The starting design is a nanobody modelled against a UPF0175 family protein from Methanosarcinales, with all three CDRs lying on a largely helical surface and its neighbouring loops. The structures here are computed, and the effects on binding, however plausible, are predictions that have not been measured.

Target: METVTTRLSENEISKLDWLARFHHTNRSQILRKVIDEGLEEELIEQALHLYQNGEITLWKAAELAEKSLSRMMDEAHKRKIPHQYSVDDFLQDMETLERVE

Starting nanobody: QVQLVESGGGLVQAGGSLRLSCTASGYNFDELFMAWYRQAPGKERELVAAILGDWLTSYADSVKGRFTISRDNTKNTVSLQMDSLKPEDTAVYYCNAVFEDSTTRTFYEFWGQGTQVTVSS

Predicted starting complex, target first:
Amino acid sequence: METVTTRLSENEISKLDWLARFHHTNRSQILRKVIDEGLEEELIEQALHLYQNGEITLWKAAELAEKSLSRMMDEAHKRKIPHQYSVDDFLQDMETLERVE
Amino acid sequence: QVQLVESGGGLVQAGGSLRLSCTASGYNFDELFMAWYRQAPGKERELVAAILGDWLTSYADSVKGRFTISRDNTKNTVSLQMDSLKPEDTAVYYCNAVFEDSTTRTFYEFWGQGTQVTVSS
Repeated sequence: METVTTRLSENEISKLDWLARFHHTNRSQILRKVIDEGLEEELIEQALHLYQNGEITLWKAAELAEKSLSRMMDEAHKRKIPHQYSVDDFLQDMETLERVE
Repeated sequence: QVQLVESGGGLVQAGGSLRLSCTASGYNFDELFMAWYRQAPGKERELVAAILGDWLTSYADSVKGRFTISRDNTKNTVSLQMDSLKPEDTAVYYCNAVFEDSTTRTFYEFWGQGTQVTVSS
């Protein structure tokens, strides 16, 4: 675990402190939660952007975002990504994935 | 260890109906993909119907409108309702399932032993 420091605005600090009181925790815990959620969302968004542009498969997008394929299928569906993932796409991807019988 | 057990095959006259069932046991992971394949003598195994996740279905053109795939996640069962059966539907039908362990992001694929469907004229 490494320490990283940055400066936050008064508005940001006030929101963090309010959330800390609301959740009965401290500023540091709220900040960590928000950073983790923000990174998760950003990784999903960028991975799906590459997928919709045809640069990578959905399986590769899931790997980049550190999510299951099931989760990435749900995220792509919720976001109405123009390229729908199909059964045929899944079968094609399975030919390139490690599998266990 | 996972086992896929098919049931519901048999002999039926053309125009009739059968319902195939496939039950998975031995895993508590999410069922990502479940499908029915069939293989007639002297032919390659072909995909008949599939369900991916809870909502994406696909059917071979030869069975669209006649066959319906469905799943019951509470029983880890996938079913194939086959209506308006034709002699060319005669084949061994195989259940196929792919599970995903979301923690490890690993896939596990299994096949059933097959069930015979015979449609007579």

Numbering runs sequentially along each chain, with no antibody scheme. The binder's L32, F33, L52, W55, S58 and V98 cover a mostly hydrophobic patch that includes target M73, V87, F90, L91 and M94. In CDR3, E100 hydrogen bonds to target L69 and S70, F107 rests against target W59, L69 and L97, and E109 forms a salt bridge with target R99. Every swap is made in the binder, and each variant is compared with the parent sequence, the best design up to that point.

The first variant has D to S at position 30, S to G at position 58 and E to Q at position 109. Our calculations indicate that these swaps disfavor complex formation. Q109 loses the salt bridge to target R99 and the backbone hydrogen bond to target V100, while G58 only grazes target V87. Position 30 makes no lasting contact either way. The weaker hold on the target's tail is a plausible cause, but it is not isolated.

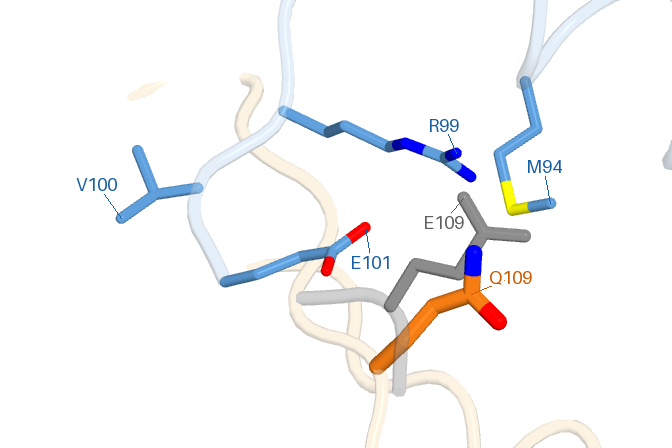
E to Q at position 109 beside target M94, R99, V100 and E101, with the old side chain gray, the new one orange and the target's residues blue. Here and below, any dashes link polar atoms that lie close in one sampled model; the discussion ignores those that don't recur across predictions.

Swapping L to Q at position 32, F to I at position 33 and S to I at position 102 is predicted to weaken binding greatly. The variant has no reliable placement on the target. In the parent, L32 and F33 both cover target F90, so adding polarity at one and removing the ring at the other may expose that patch. S102 only brushes target S68.

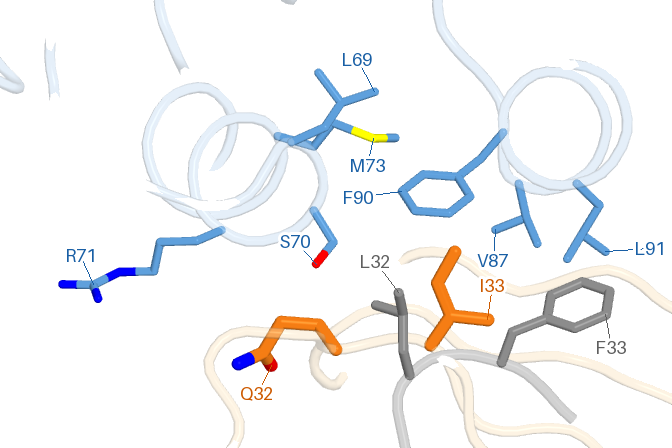
L to Q at position 32 and F to I at position 33, with target S70, M73, F90 and L91.

In this binder, F to V at position 33, W to V at position 55 and F to P at position 107 sharply reduce predicted binding. No dependable complex emerges. Three aromatic contacts are at stake: F33 on target F90 and L91, W55 on target M73 and H77, and F107 on target W59, L69 and L97. The smaller replacements probably cannot cover the same surface.

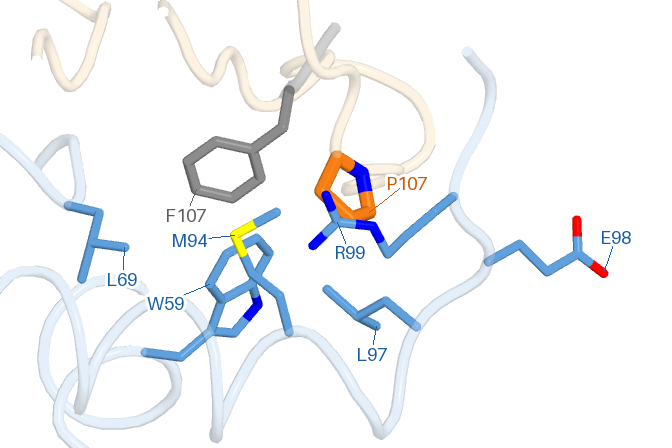
F to P at position 107, with target W59, L69, M94 and L97.

Next come L to S at position 52, F to Y at position 107 and F to H at position 110. The calculations strongly disfavor this complex and leave its geometry uncertain. L52 ordinarily sits among target M73, Y85, V87 and F90, a greasy setting ill suited to serine. Y107 brings a hydroxyl to another nonpolar site, and F110 hardly meets the target. Their separate effects are unknown.

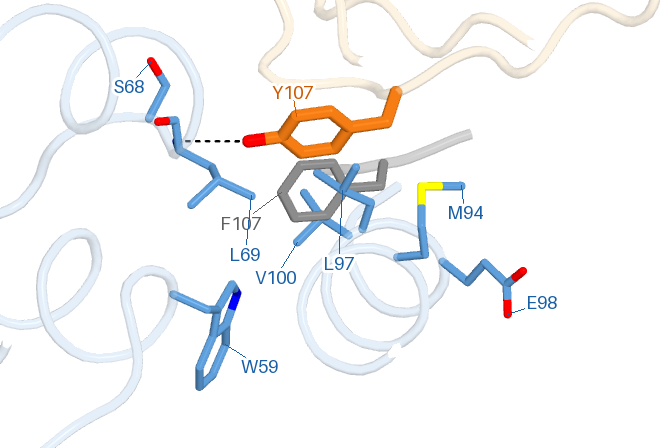
F to Y at position 107, with target W59, L69, M94 and L97.

On its own, F to Y at position 33 leaves predicted binding essentially unchanged. Tyrosine lies against target F90 and L91 just as phenylalanine does, and its hydroxyl gains no hydrogen bond to the target. Binder L32 loses touch with target S70, and R105 with target E66, at little apparent cost. The parent keeps F33.

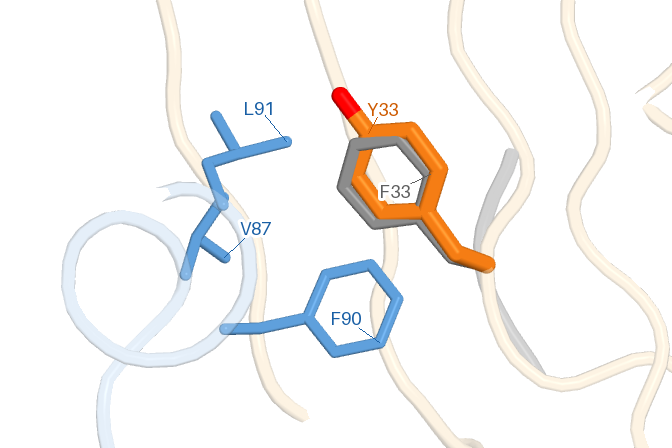
F to Y at position 33, with target V87, F90 and L91.

In this binder, G to K at position 53 gives a large boost to predicted binding. Glycine scarcely reaches target M73. Lysine lies along target S70 and M73, hydrogen bonds to S70, including its backbone, and forms a salt bridge with target D74. A long, positively charged side chain seems well matched to this acidic edge of the patch. Binder F33 also trades target L91 for S70 and M73, and L32 lets go of target S70 and F90. This variant becomes the parent sequence.

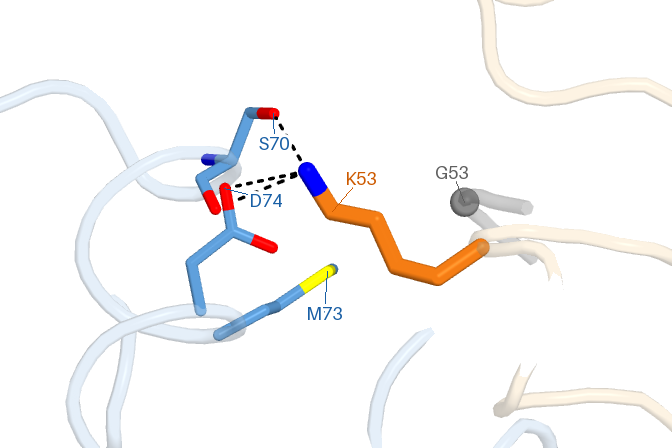
G to K at position 53, with target S70, M73 and D74.

The calculations indicate that L to N at position 52, R to A at position 105 and F to I at position 107 heavily disfavor complex formation. The binder finds no convincing position. In the new parent, R105 lies against target W59 and forms a salt bridge with target E63, which alanine cannot do. N52 puts an amide where leucine meets target V87 and F90, and I107 removes a ring from beside target W59. Any of these could contribute.

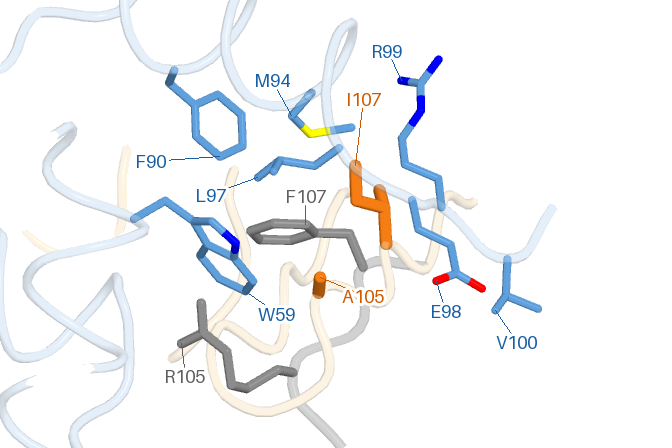
F to I at position 107 and R to A at position 105, overlaid on the parent's pose near target W59, F90, M94 and L97.

Together, K to A at position 53, F to Y at position 99 and T to R at position 104 are predicted to weaken binding. A53 gives up all of lysine's contacts with target S70, M73 and D74, while binder positions 99 and 104 stay clear of the target before and after. Losing the lysine is the likeliest explanation, and a new hydrogen bond from binder T106 to the backbone of target E98 does not appear to compensate.

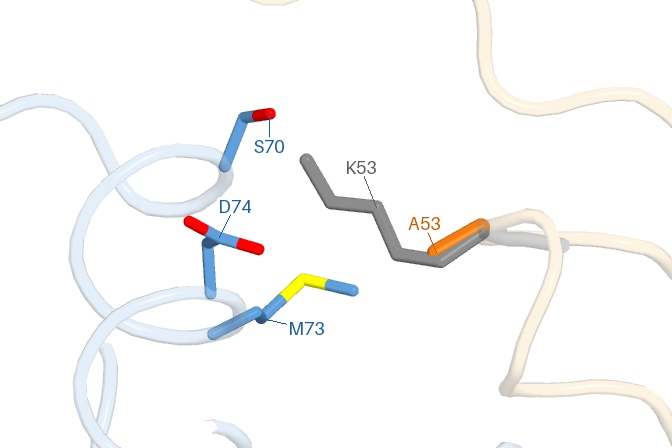
K to A at position 53, with target S70, M73 and D74.

With L to S at position 56, V to M at position 98 and R to K at position 105, modelled binding drops steeply. The arrangement of the complex is unresolved. In the parent, L56 touches target V87 and V98 touches target F90 and M94, so serine may offer too little nonpolar surface and methionine too much bulk. K105 keeps the charge that suits target E63 but lacks arginine's flat guanidinium group.

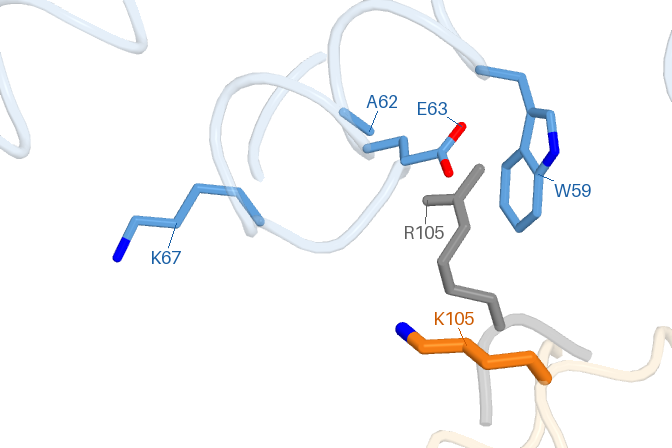
R to K at position 105, overlaid on the parent's pose near target W59, A62, E63 and K67.

Our calculations indicate that F to Y at position 33, S to G at position 58 and E to L at position 109 favor complex formation. Y33 keeps the ring's contacts with target S70, M73 and F90 and adds a hydrogen bond to the S70 backbone. L109 exchanges the salt bridge with target R99 for packing against target M94, R99 and E101, plus a backbone hydrogen bond to target V100. G58 loosens the contact with target V87. Tyrosine was neutral before K53 arrived, so context may matter, but no single swap can take the credit. All three pass into the parent sequence.

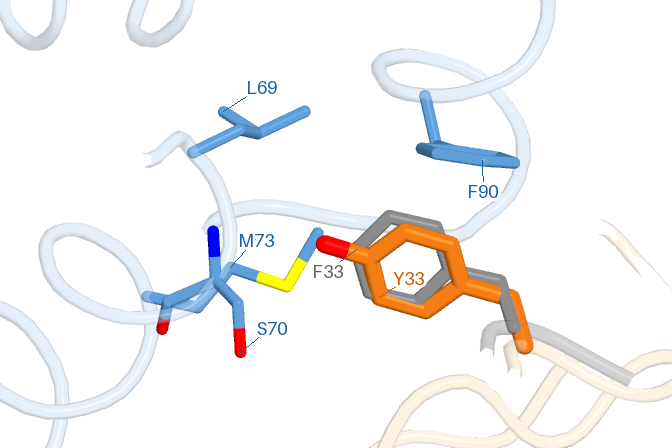
F to Y at position 33, with target L69, S70, M73 and F90.

L to A at position 56 is predicted to weaken binding severely. The model can no longer place the binder with any certainty. In the current parent, L56 rests on the target loop at Y85 and S86, which a methyl group presumably cannot reach. This single swap shows that a modest-looking contact can matter a great deal.

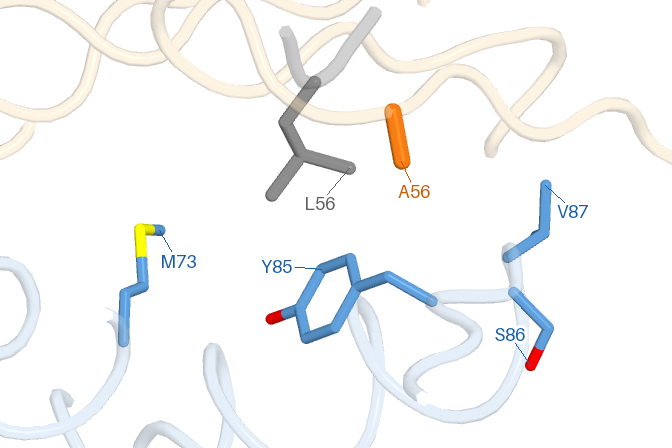
L to A at position 56, with target M73, Y85, S86 and V87.

In this binder, L to N at position 52 greatly reduces predicted binding. No trustworthy binding mode remains. Leucine fits between target M73, V87 and F90, and asparagine, though similar in size, would bury a polar amide among these nonpolar side chains. That mismatch may also help explain the earlier variants with S or N here.

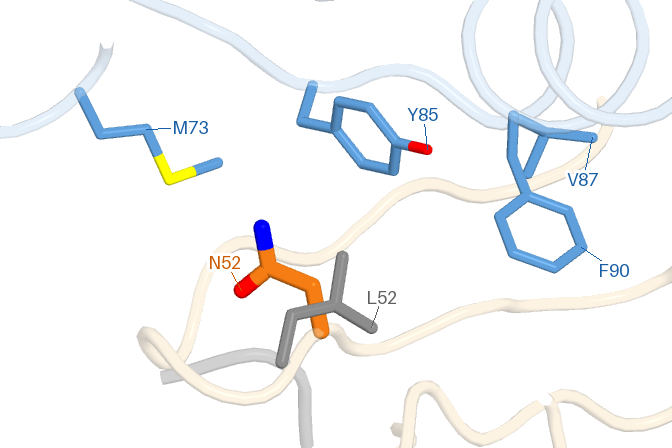
L to N at position 52, with target M73, Y85, V87 and F90.

The following variant combines Y to D at position 33, T to A at position 57 and F to Q at position 107. Complex formation is strongly disfavored in the calculations, with no clear docking geometry. D33 would bring a charge up to target M73 and F90. Q107 replaces a ring that now contacts target W59, L69, M94, L97 and R99. Both seem likelier causes than the loss of T57, which only skims target V87.

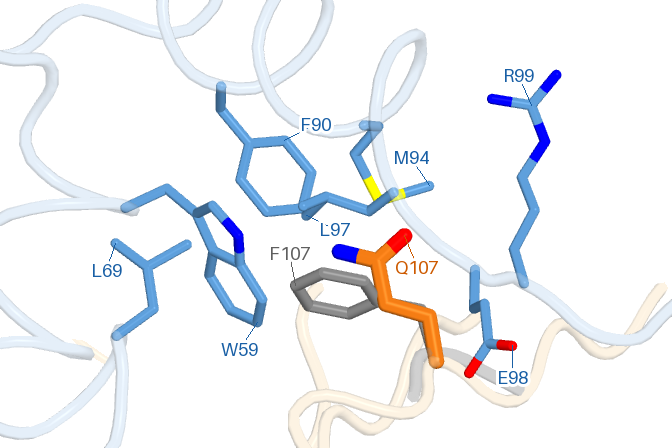
F to Q at position 107, overlaid on the parent's pose near target W59, L69, M94 and L97.

Alone, Y to V at position 33 weakens computed binding. Valine still touches target F90 but loses M73 and S70, including the hydrogen bond, and binder L52 slips off target V87. Binder F107 gains a contact with target F90. Hydrophobicity alone appears insufficient at position 33, where a ring can span the patch.

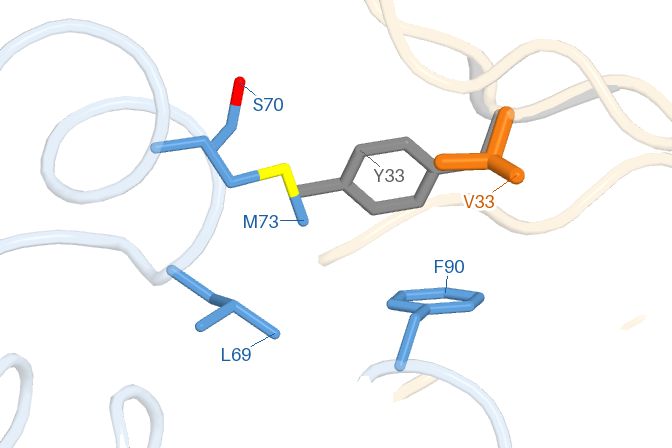
Y to V at position 33, with target L69, S70, M73 and F90.

Changing K to S at position 53, E to D at position 100 and F to S at position 107 reduces predicted binding drastically. The complex has no well-supported structure. All three side chains get shorter: S53 is unlikely to reach target D74, D100 may fall short of the backbone of target L69 and S70, and S107 offers little surface to target W59 and L97.

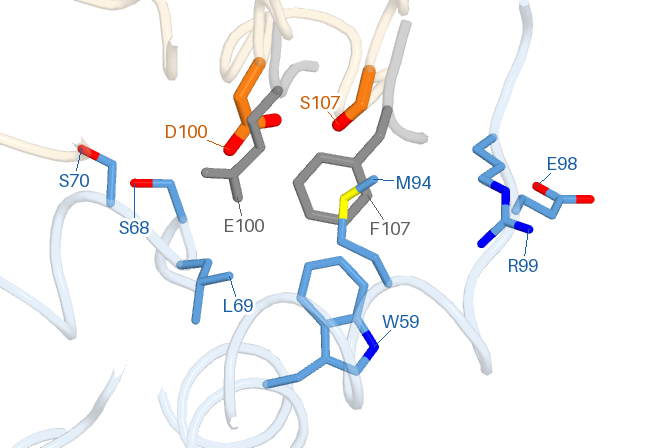
F to S at position 107 and E to D at position 100, overlaid on the parent's pose near target W59, S68, L69 and S70.

According to the calculations, G to I at position 58, R to M at position 105 and F to R at position 107 strongly disfavor complex formation. The binder shifts on the target. I58 meets target Y85 and F90, while M105 leaves target W59 and E63 for K67 and S68. R107 still touches target W59 and L97, but the backbone hydrogen bonds to target E98 and V100 disappear, as does the bond from binder Y33 to target S70. The new packing apparently cannot replace these anchors.

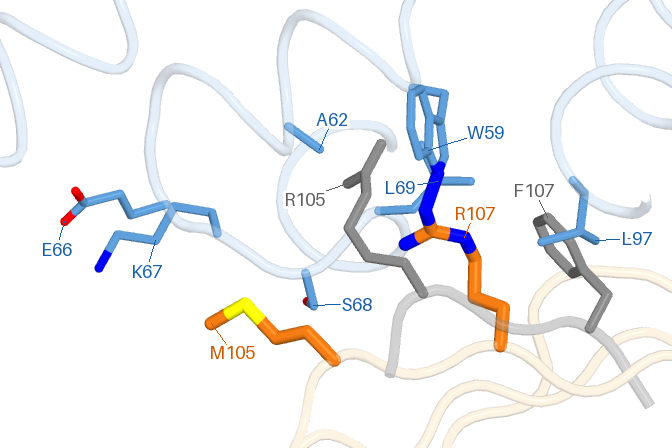
F to R at position 107 and R to M at position 105, with target W59, K67, S68, L69 and L97.

F to L at position 107 leaves predicted binding about the same. Leucine loses target L69 and R99 but retains target W59, M94 and L97 and the backbone hydrogen bonds to target E98 and V100. A ring therefore seems dispensable here, at least when leucine replaces it. The parent keeps F107.

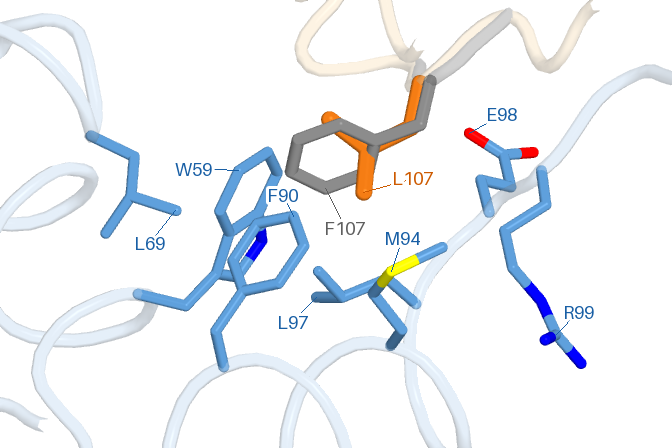
F to L at position 107, with target W59, L69, M94 and L97.

The best design overall carries Y33, K53, G58 and L109. It is predicted to bind far better than the starting design, and its interface is modelled with confidence.

Final nanobody: QVQLVESGGGLVQAGGSLRLSCTASGYNFDELYMAWYRQAPGKERELVAAILKDWLTGYADSVKGRFTISRDNTKNTVSLQMDSLKPEDTAVYYCNAVFEDSTTRTFYLFWGQGTQVTVSS

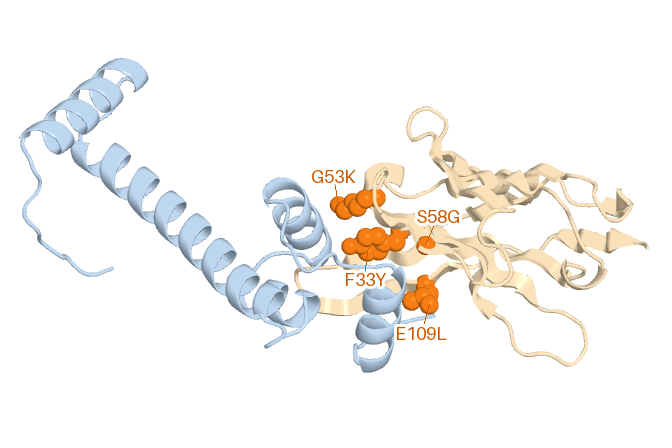
The final complex, with the target pale blue, the binder pale orange and side chains that differ from the start shown as orange spheres.

For this target, the predictions favor a binder that covers the hydrophobic patch and secures its edges with polar contacts. The clearest gain comes from lysine at binder position 53, reaching target S70 and D74. The patch around target M73, V87 and F90 calls for an aromatic ring at position 33 and leucine at 52, with another leucine at 56 against the Y85 and S86 loop. Position 107 accepts phenylalanine or leucine against target W59, M94 and L97, while its backbone pairs with the target's tail.

The favored design also has W55 on target M73 and H77, E100 at the backbone of target L69 and S70, R105 beside target W59 and E63, and L109 along the tail, though none of these is tested alone. The predictions argue against shrinking the side chains at 33 or 56 and against a polar residue at 52. Less certainly, since the evidence comes from combined swaps, they also argue against shortening K53 or placing a polar or charged residue at 107.